# Fitting a minibinder to an M48 family metallopeptidase

The surface this binder covers combines helices, strands and loops, with many nonpolar side chains and some charged ones. It belongs to an M48 family metallopeptidase from Rhodobacterales, and the sequence shown may be just one domain of the protein.

Target sequence: MAPRLEHWSSHLGVATETWGIRPMKTKWGSCNPDKKIVWLNLELAKKPVRAIEYVLLHELAHLISPRHDERFIKVLDDNMPKWRSIRDELNQYPLAAWEDLQALAR

Starting minibinder, 88 residues: NPDEESTRLLAEFFLEALVSAARQYRREGRSESIPSALRGYLNHLRSVVEDRETLREIVRGMIELAERRGGELEEIRAAAERFLRSLQ

Here is the predicted structure of the unmutated complex.
Amino acid sequence: MAPRLEHWSSHLGVATETWGIRPMKTKWGSCNPDKKIVWLNLELAKKPVRAIEYVLLHELAHLISPRHDERFIKVLDDNMPKWRSIRDELNQYPLAAWEDLQALAR
Amino acid sequence: NPDEESTRLLAEFFLEALVSAARQYRREGRSESIPSALRGYLNHLRSVVEDRETLREIVRGMIELAERRGGELEEIRAAAERFLRSLQ
């Protein structure tokens, strides 16, 4: 993951202050562009590699444009031409009920 | 080899999940809970990857990556090695 994050960050000309992977109940990923924080959902481990790459690119693209506007879309189009089919694949799978791994690990 | 690349990506993915969990517990002042958390995440990997040989390859990949990074990852490497032995 770190090499993949480094690849996309360098290619897009952006940087994160903090990033990681954690259980998430409602999202495949998140970005706080003001604090430059990116999280990926642990559930992506169940998905094809292309889904992991897509979510990573999607969240890093928010460091360029916080909204899903033309600038954001251009980043995705330029870097992952088939991103819409990957997004649609992910959208067919609602996030399943997720056990709290921290609670189970206690 | 596409299967090998997928296995390596999953190894990297889960290693970063373990790192993120350990760092979070340290930030919360709960470092004593890290061994249990690592076991829980590794048991989750078992539920995600049904093929035992693929699971072993992923865990071996995690161990190799943790060895290369050293330092804070030694606890994670040790947990992954114990987990790998339990899959025998």

At the start, the binder's first helix lies along target residues Met1, Pro3, Trp19, Ile21, Leu42, Leu44, Ala45, Val49 and Ile52. Its second helix meets the target around Leu42 and Lys46 and near the C-terminus.

All structures and outcomes here are predictions from modeled interfaces, and none has been measured. Each round makes one or more swaps in the current lead, the best design so far, and is compared with it. Only swaps that improve on the lead are carried forward.

## The first helix and its neighbors

Round 1. What does S6E/Q24E do to the starting design?

Result: It is predicted to bind more tightly and becomes the current lead. Binder Ser6 only grazes target Val49, whereas the longer Glu6 rests against it. At binder position 24, a glutamine with no lasting contact gives way to a glutamate that forms a salt bridge with target Arg22. Binder Glu16 also gains contact with target Ile21. Either swap could account for the improvement.

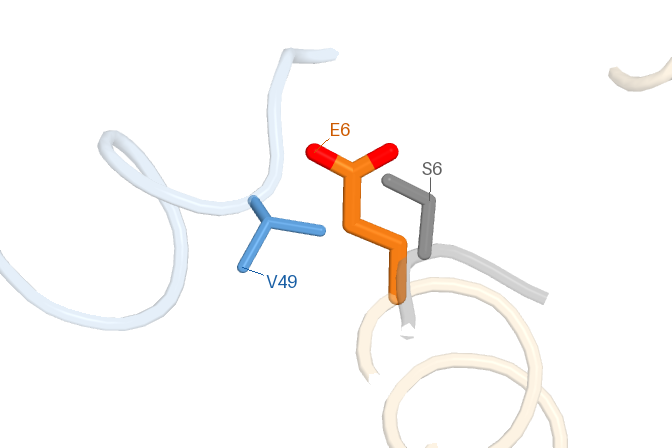
The S6E swap beside target Val49, with the old side chain gray, the new one orange and target residues blue. Throughout, dashed lines are the polar contacts of just the one model drawn; the text follows the consensus of the predictions, so the two can differ.

Round 2. How does F14Q fare?

Result: Computed binding goes down. Binder Phe14 lies against target Leu42 and Ala45, but glutamine merely brushes Ala45, and binder Glu16 loses its contact with target Ile21. A polar amide probably covers this nonpolar patch less well than a ring.

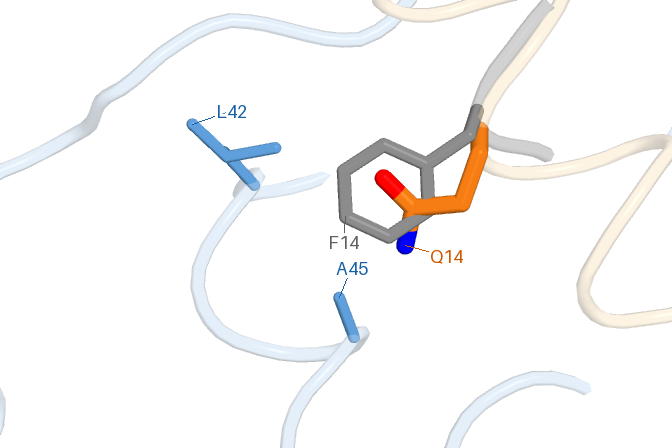
The F14Q swap with target Leu42 and Ala45.

Round 3. What happens with E24R?

Result: The variant is predicted to bind more weakly. Binder Glu24 pairs with target Arg22, while an arginine in its place hardly reaches that residue. Losing the attraction between opposite charges is a plausible cost in this design.

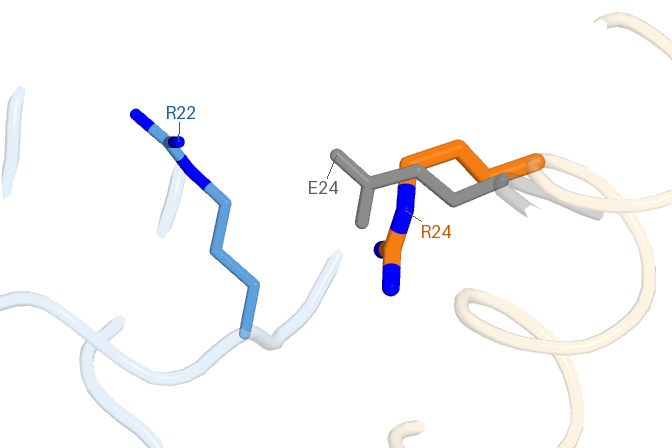
The E24R swap with target Arg22.

Round 4. What comes of L10F/E12Q?

Result: Computed binding drops sharply, and the binder can no longer be placed with confidence. In the lead, binder Leu10 just touches target Ala45, and binder Glu12 hydrogen-bonds to the backbone of target Met1 while resting on Pro3. The ring may fit poorly, or the uncharged amide may be a poorer partner for Met1, but the two effects cannot be separated.

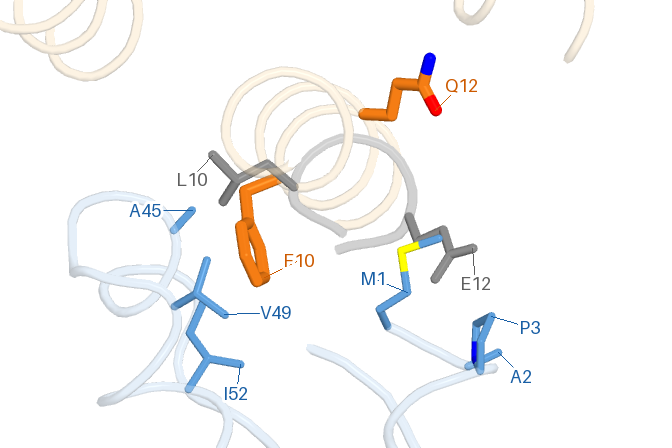
The L10F/E12Q swaps with target Met1, Pro3, Ala45 and Val49.

Round 5. Does S20G change the prediction?

Result: Yes, the design is predicted to bind worse. Binder Ser20 hydrogen-bonds to the backbone of target Ile21, in a strand, and glycine keeps no stable contact. The missing hydroxyl is a likely cause, and glycine also tends to destabilize helices.

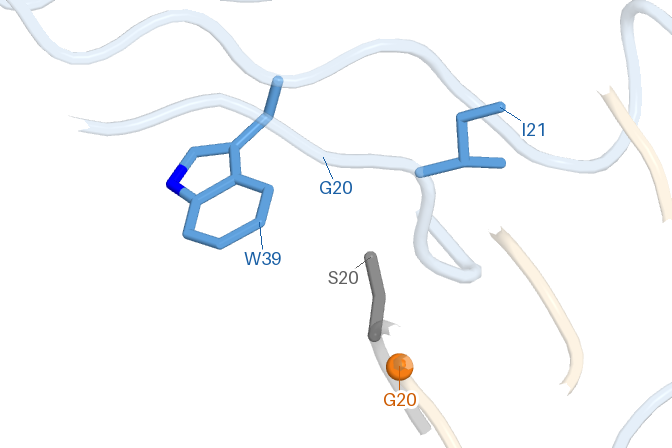
The S20G swap with target Gly20, Ile21 and Trp39.

Round 6. What is the effect of F13Y?

Result: Computed binding falls. Binder Phe13 nestles among target Met1, Ile21, Leu42, Leu44, Ala45 and Ile52. Tyrosine keeps most of these, trades Leu42 for Leu40 and adds a hydrogen bond to the backbone of target Asn41, while binder Glu16 loses target Ile21. The new bond apparently does not repay the cost of fitting a hydroxyl into a nonpolar pocket.

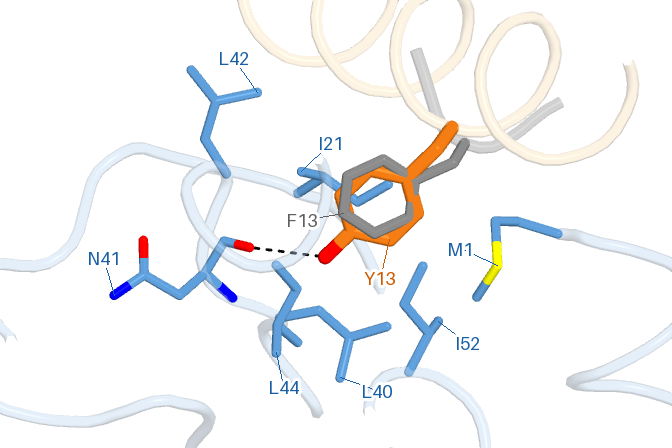
The F13Y swap among target Met1, Ile21, Leu40, Asn41, Leu42, Leu44 and Ile52.

Round 7. How does F13G compare with the current lead?

Result: It is predicted to bind far worse, with no trustworthy model of the complex. Glycine removes the entire ring that sits between target Ile21, Leu42, Ile52 and their neighbors, presumably leaving that pocket empty.

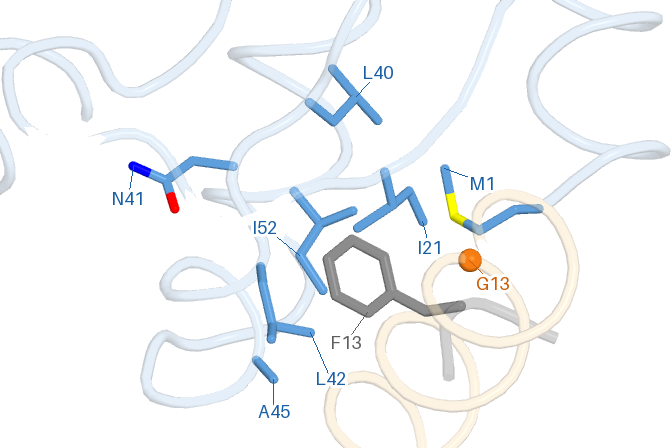
The F13G variant laid onto the earlier design's pose, with target Ile21, Leu42, Ala45 and Ile52.

Round 8. Where does L10R leave the design?

Result: Computed binding goes up, and Arg10 joins the current lead. Binder Leu10 makes only glancing contact with target Ala45, and arginine lightly touches both Ala45 and Val49. Binder Ser20 also settles against target Ile21. These small changes do not clearly explain the gain, though a long side chain with a charged tip may suit a partly exposed position.

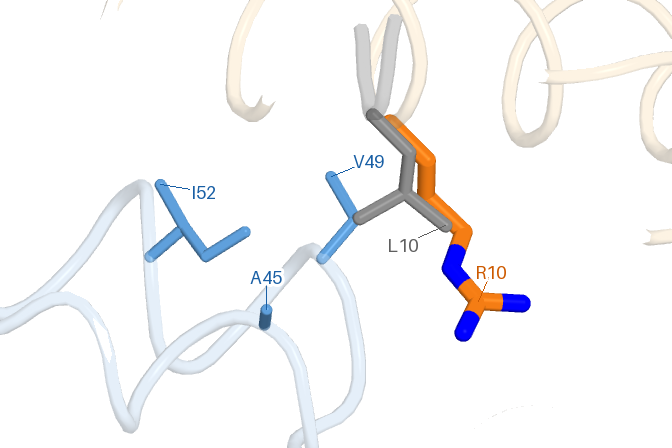
The L10R swap with target Ala45, Val49 and Ile52.

Round 9. What follows from F13Q/R27Y?

Result: The variant is predicted to bind much more weakly, and its position on the target is uncertain. Tyrosine at binder position 27 removes a positive charge near target Arg22, while glutamine at 13 replaces the ring in the nonpolar pocket. The other swaps at 13 make glutamine the likelier cause, but neither change is tested alone.

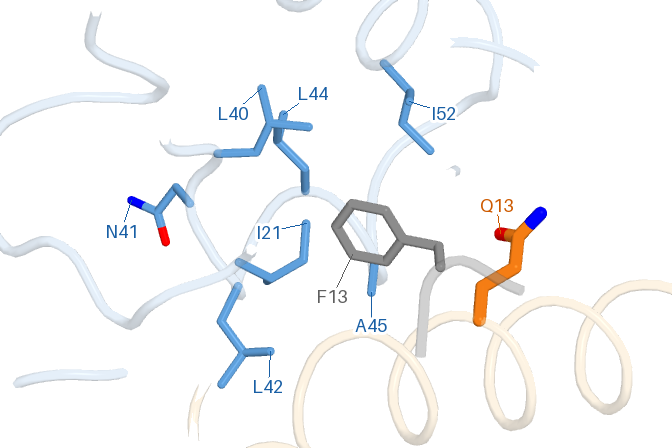
The F13Q swap with target Ile21, Leu42, Leu44, Ala45 and Ile52.

Round 10. What does E6L/R30E bring?

Result: Computed binding falls steeply, and no reliable pose emerges. In the lead, binder Glu6 leans on target Val49, and binder Arg30, in the second helix, has no consistent target contact. Leucine would seem a reasonable neighbor for valine, so the contacts explain neither the loss nor which swap causes it.

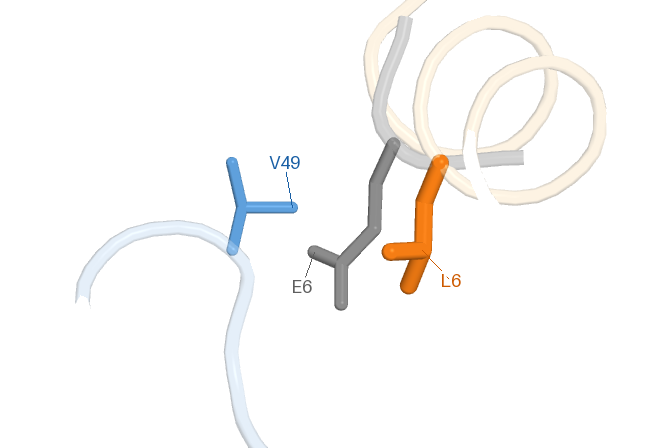
The E6L swap with target Val49.

Round 11. How does the design respond to S20K?

Result: It is predicted to bind far more weakly, without a dependable placement on the target. Binder Ser20 sits close against target Gly20 and Ile21 and bonds to the Ile21 backbone. Lysine lacks the hydroxyl and is probably too long for this spot.

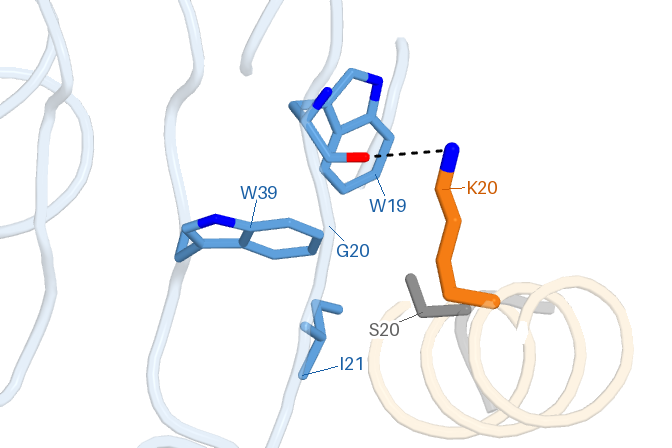
The S20K swap with target Trp19, Gly20, Ile21 and Trp39.

Round 12. And what about F13L?

Result: Computed binding goes down a long way, leaving the pose in doubt. Binder Phe13 contacts target Ile21, Leu42, Leu44, Ala45 and Ile52 in the lead. Leucine is also nonpolar, so the pocket seems to need the size and flat shape of the ring as well.

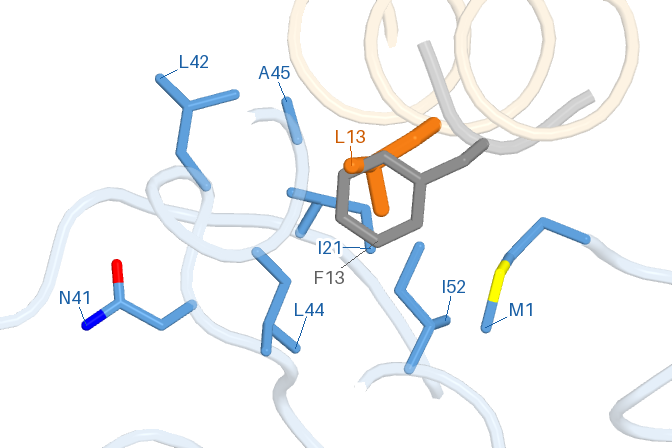
The F13L swap among target Ile21, Leu42, Leu44, Ala45 and Ile52.

## The second helix and the patch around target Leu42

Round 13. What difference does A37W make?

Result: The design is predicted to bind worse. Binder Ala37 skims target Ala105, and the much larger tryptophan only skims Leu101 and Ala105. The added bulk finds no snug fit, though these faint contacts do not show why it hurts.

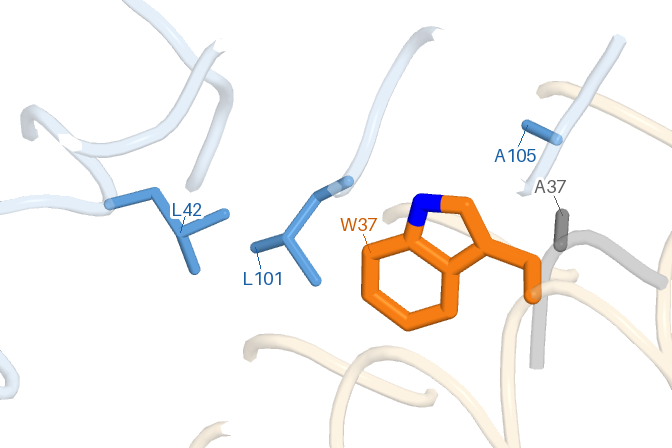
The A37W swap with target Leu42, Leu101 and Ala105.

Round 14. What does F13G do in a lead that carries Arg10?

Result: As in round 7, computed binding plunges and the pose is unreliable. Binder Arg10 apparently cannot make up for removing the ring from between target Ile21, Leu42 and Ile52.

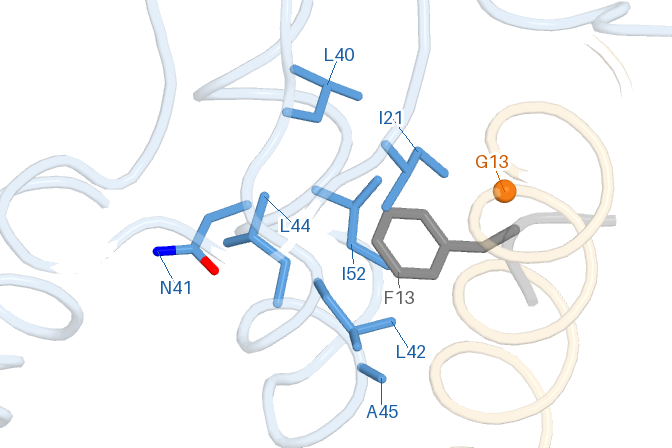
The F13G variant laid onto the earlier design's pose, with target Ile21, Leu42, Leu44 and Ile52.

Round 15. How does H44F turn out?

Result: It is predicted to bind much more tightly and takes over as the current lead. Binder His44 touches target Leu42 and Leu101 and hydrogen-bonds to Glu43. Phenylalanine gives up that bond and Leu101, keeps Leu42, and adds Ala45, Lys46 and Leu104. Covering nonpolar surface, probably including the hydrocarbon stem of the lysine, seems to be worth more here than the polar bond.

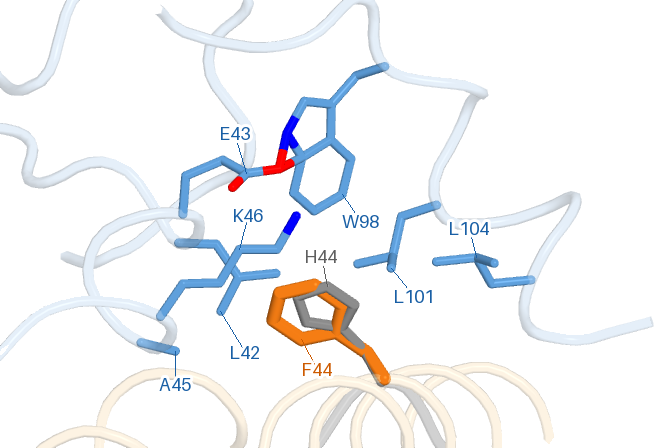
The H44F swap with target Leu42, Glu43, Ala45, Lys46, Leu101 and Leu104.

## The target's strands and the edges of the interface

Round 16. What happens with R23L/E24K?

Result: Computed binding stays about the same, so the lead is unchanged. Neither arginine nor leucine at binder position 23 holds a target contact, and Lys24 loses the salt bridge to target Arg22. Alongside round 3, this suggests that the bridge matters only in some designs, or that Leu23 offsets its loss.

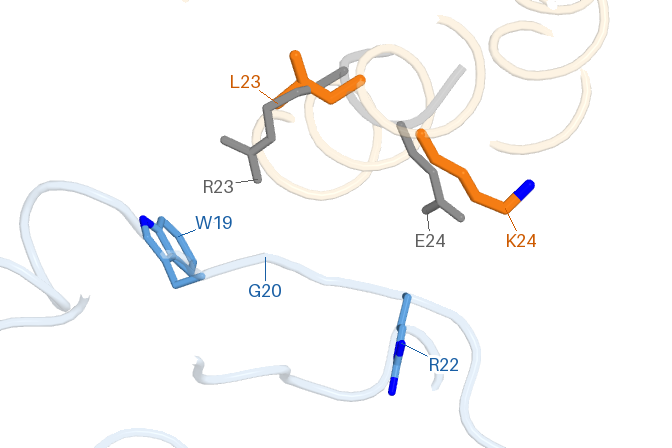
The R23L/E24K swaps with target Trp19, Gly20 and Arg22.

Round 17. What is the outcome of N1S/S20T?

Result: The variant is predicted to bind better, and both swaps enter the current lead. Binder position 1 makes no stable target contact before or after. Binder Thr20 keeps serine's contact and backbone hydrogen bond with target Ile21 and also presses on Gly20, while binder Phe44 loses target Leu104. Threonine's extra methyl group plausibly improves the fit, although the paired swap leaves that unproven.

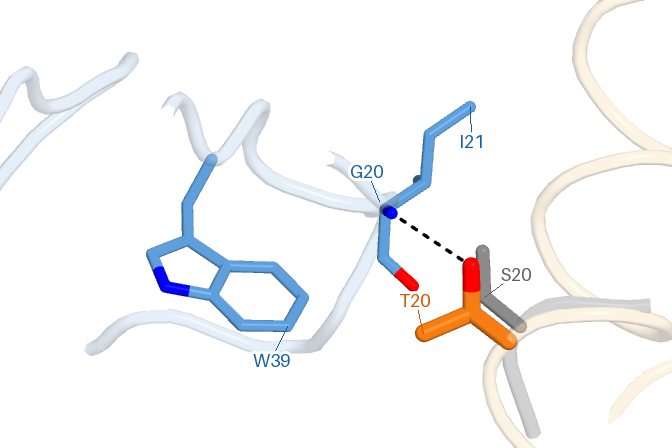
The S20T swap with target Gly20, Ile21 and Trp39.

Round 18. How does L9V/L55D fare?

Result: Computed binding goes down sharply. Binder Leu9 spans target Arg4 and Val49, but the shorter valine reaches only Val49. Binder Arg10 gains a hydrogen bond to the backbone of target Lys47 and loses Val49, while binder Glu12 and Glu16 lose target Pro3 and Ile21, respectively. Position 55, in the binder's third helix, stays clear of the target, though aspartate there might disturb the fold. Either swap could be responsible.

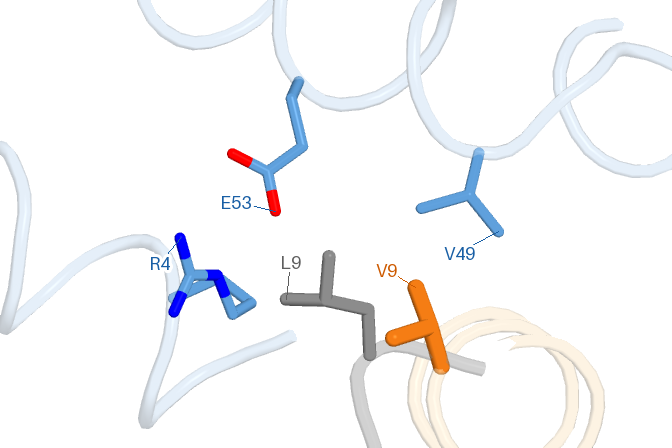
The L9V swap with target Arg4, Val49 and Glu53.

Round 19. What does E57R do?

Result: Predicted binding is essentially unchanged, and the swap is not kept. Binder position 57 lies in the third helix, where neither side chain engages the target, which probably explains why reversing the charge matters so little.

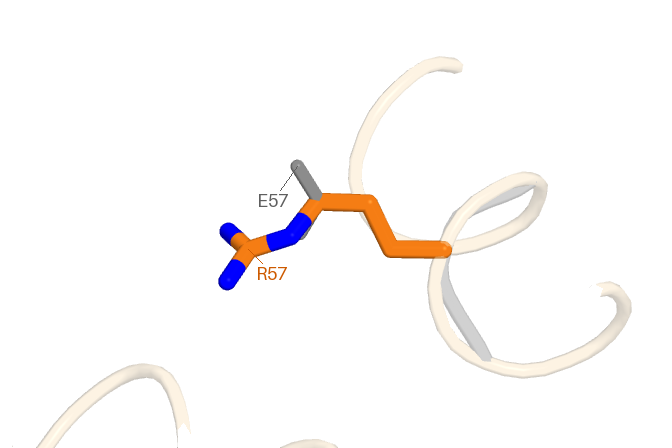
The E57R swap with the old binder laid onto the new pose, and no target residue close enough to be drawn.

## The whole interface

The best design comes from round 17 and carries N1S/S6E/L10R/S20T/Q24E/H44F. It is predicted to bind far more tightly than the starting design, with a confidently modeled interface.

Final sequence: SPDEEETRLRAEFFLEALVTAAREYRREGRSESIPSALRGYLNFLRSVVEDRETLREIVRGMIELAERRGGELEEIRAAAERFLRSLQ

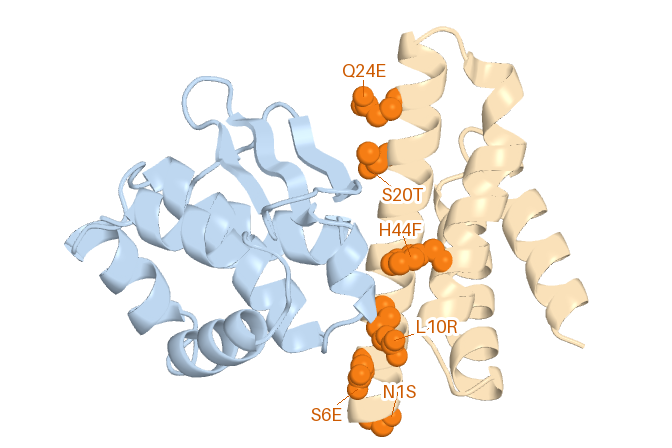
The final complex, with the target pale blue, the binder pale orange and side chains that differ from the start shown as orange spheres.

The predictions favor phenylalanine at binder position 13, filling the pocket formed by target Met1, Ile21, Leu44, Ala45 and Ile52. Tyrosine lowers computed binding, and leucine and glycine lower it drastically. They also favor phenylalanines at binder positions 14 and 44 over the more polar residues tried there. These rings join binder Tyr41 on target Leu42, while binder Phe44 and Val48 cover target Lys46.

Against target Gly20 and Ile21, binder position 20 does best with a small hydroxyl-bearing side chain, threonine in the final design, rather than glycine or lysine. Binder Glu16 and Ala17 also rest on Ile21.

Binder Glu6, Leu9 and Arg10 gather around target Val49, and binder Glu12 bonds to the backbone of target Met1. Keeping them is the cautious choice, although only Arg10 is tested by a single swap. Support for binder Glu24 is mixed, since its salt bridge is absent from the final model, where binder Arg23 bonds to the backbone of target Trp19.

Above all, the predictions favor keeping the nonpolar patches well covered. They argue against trading that fit for a hydrogen bond, crowding the strand at target Ile21, or adding tryptophan's bulk at binder position 37.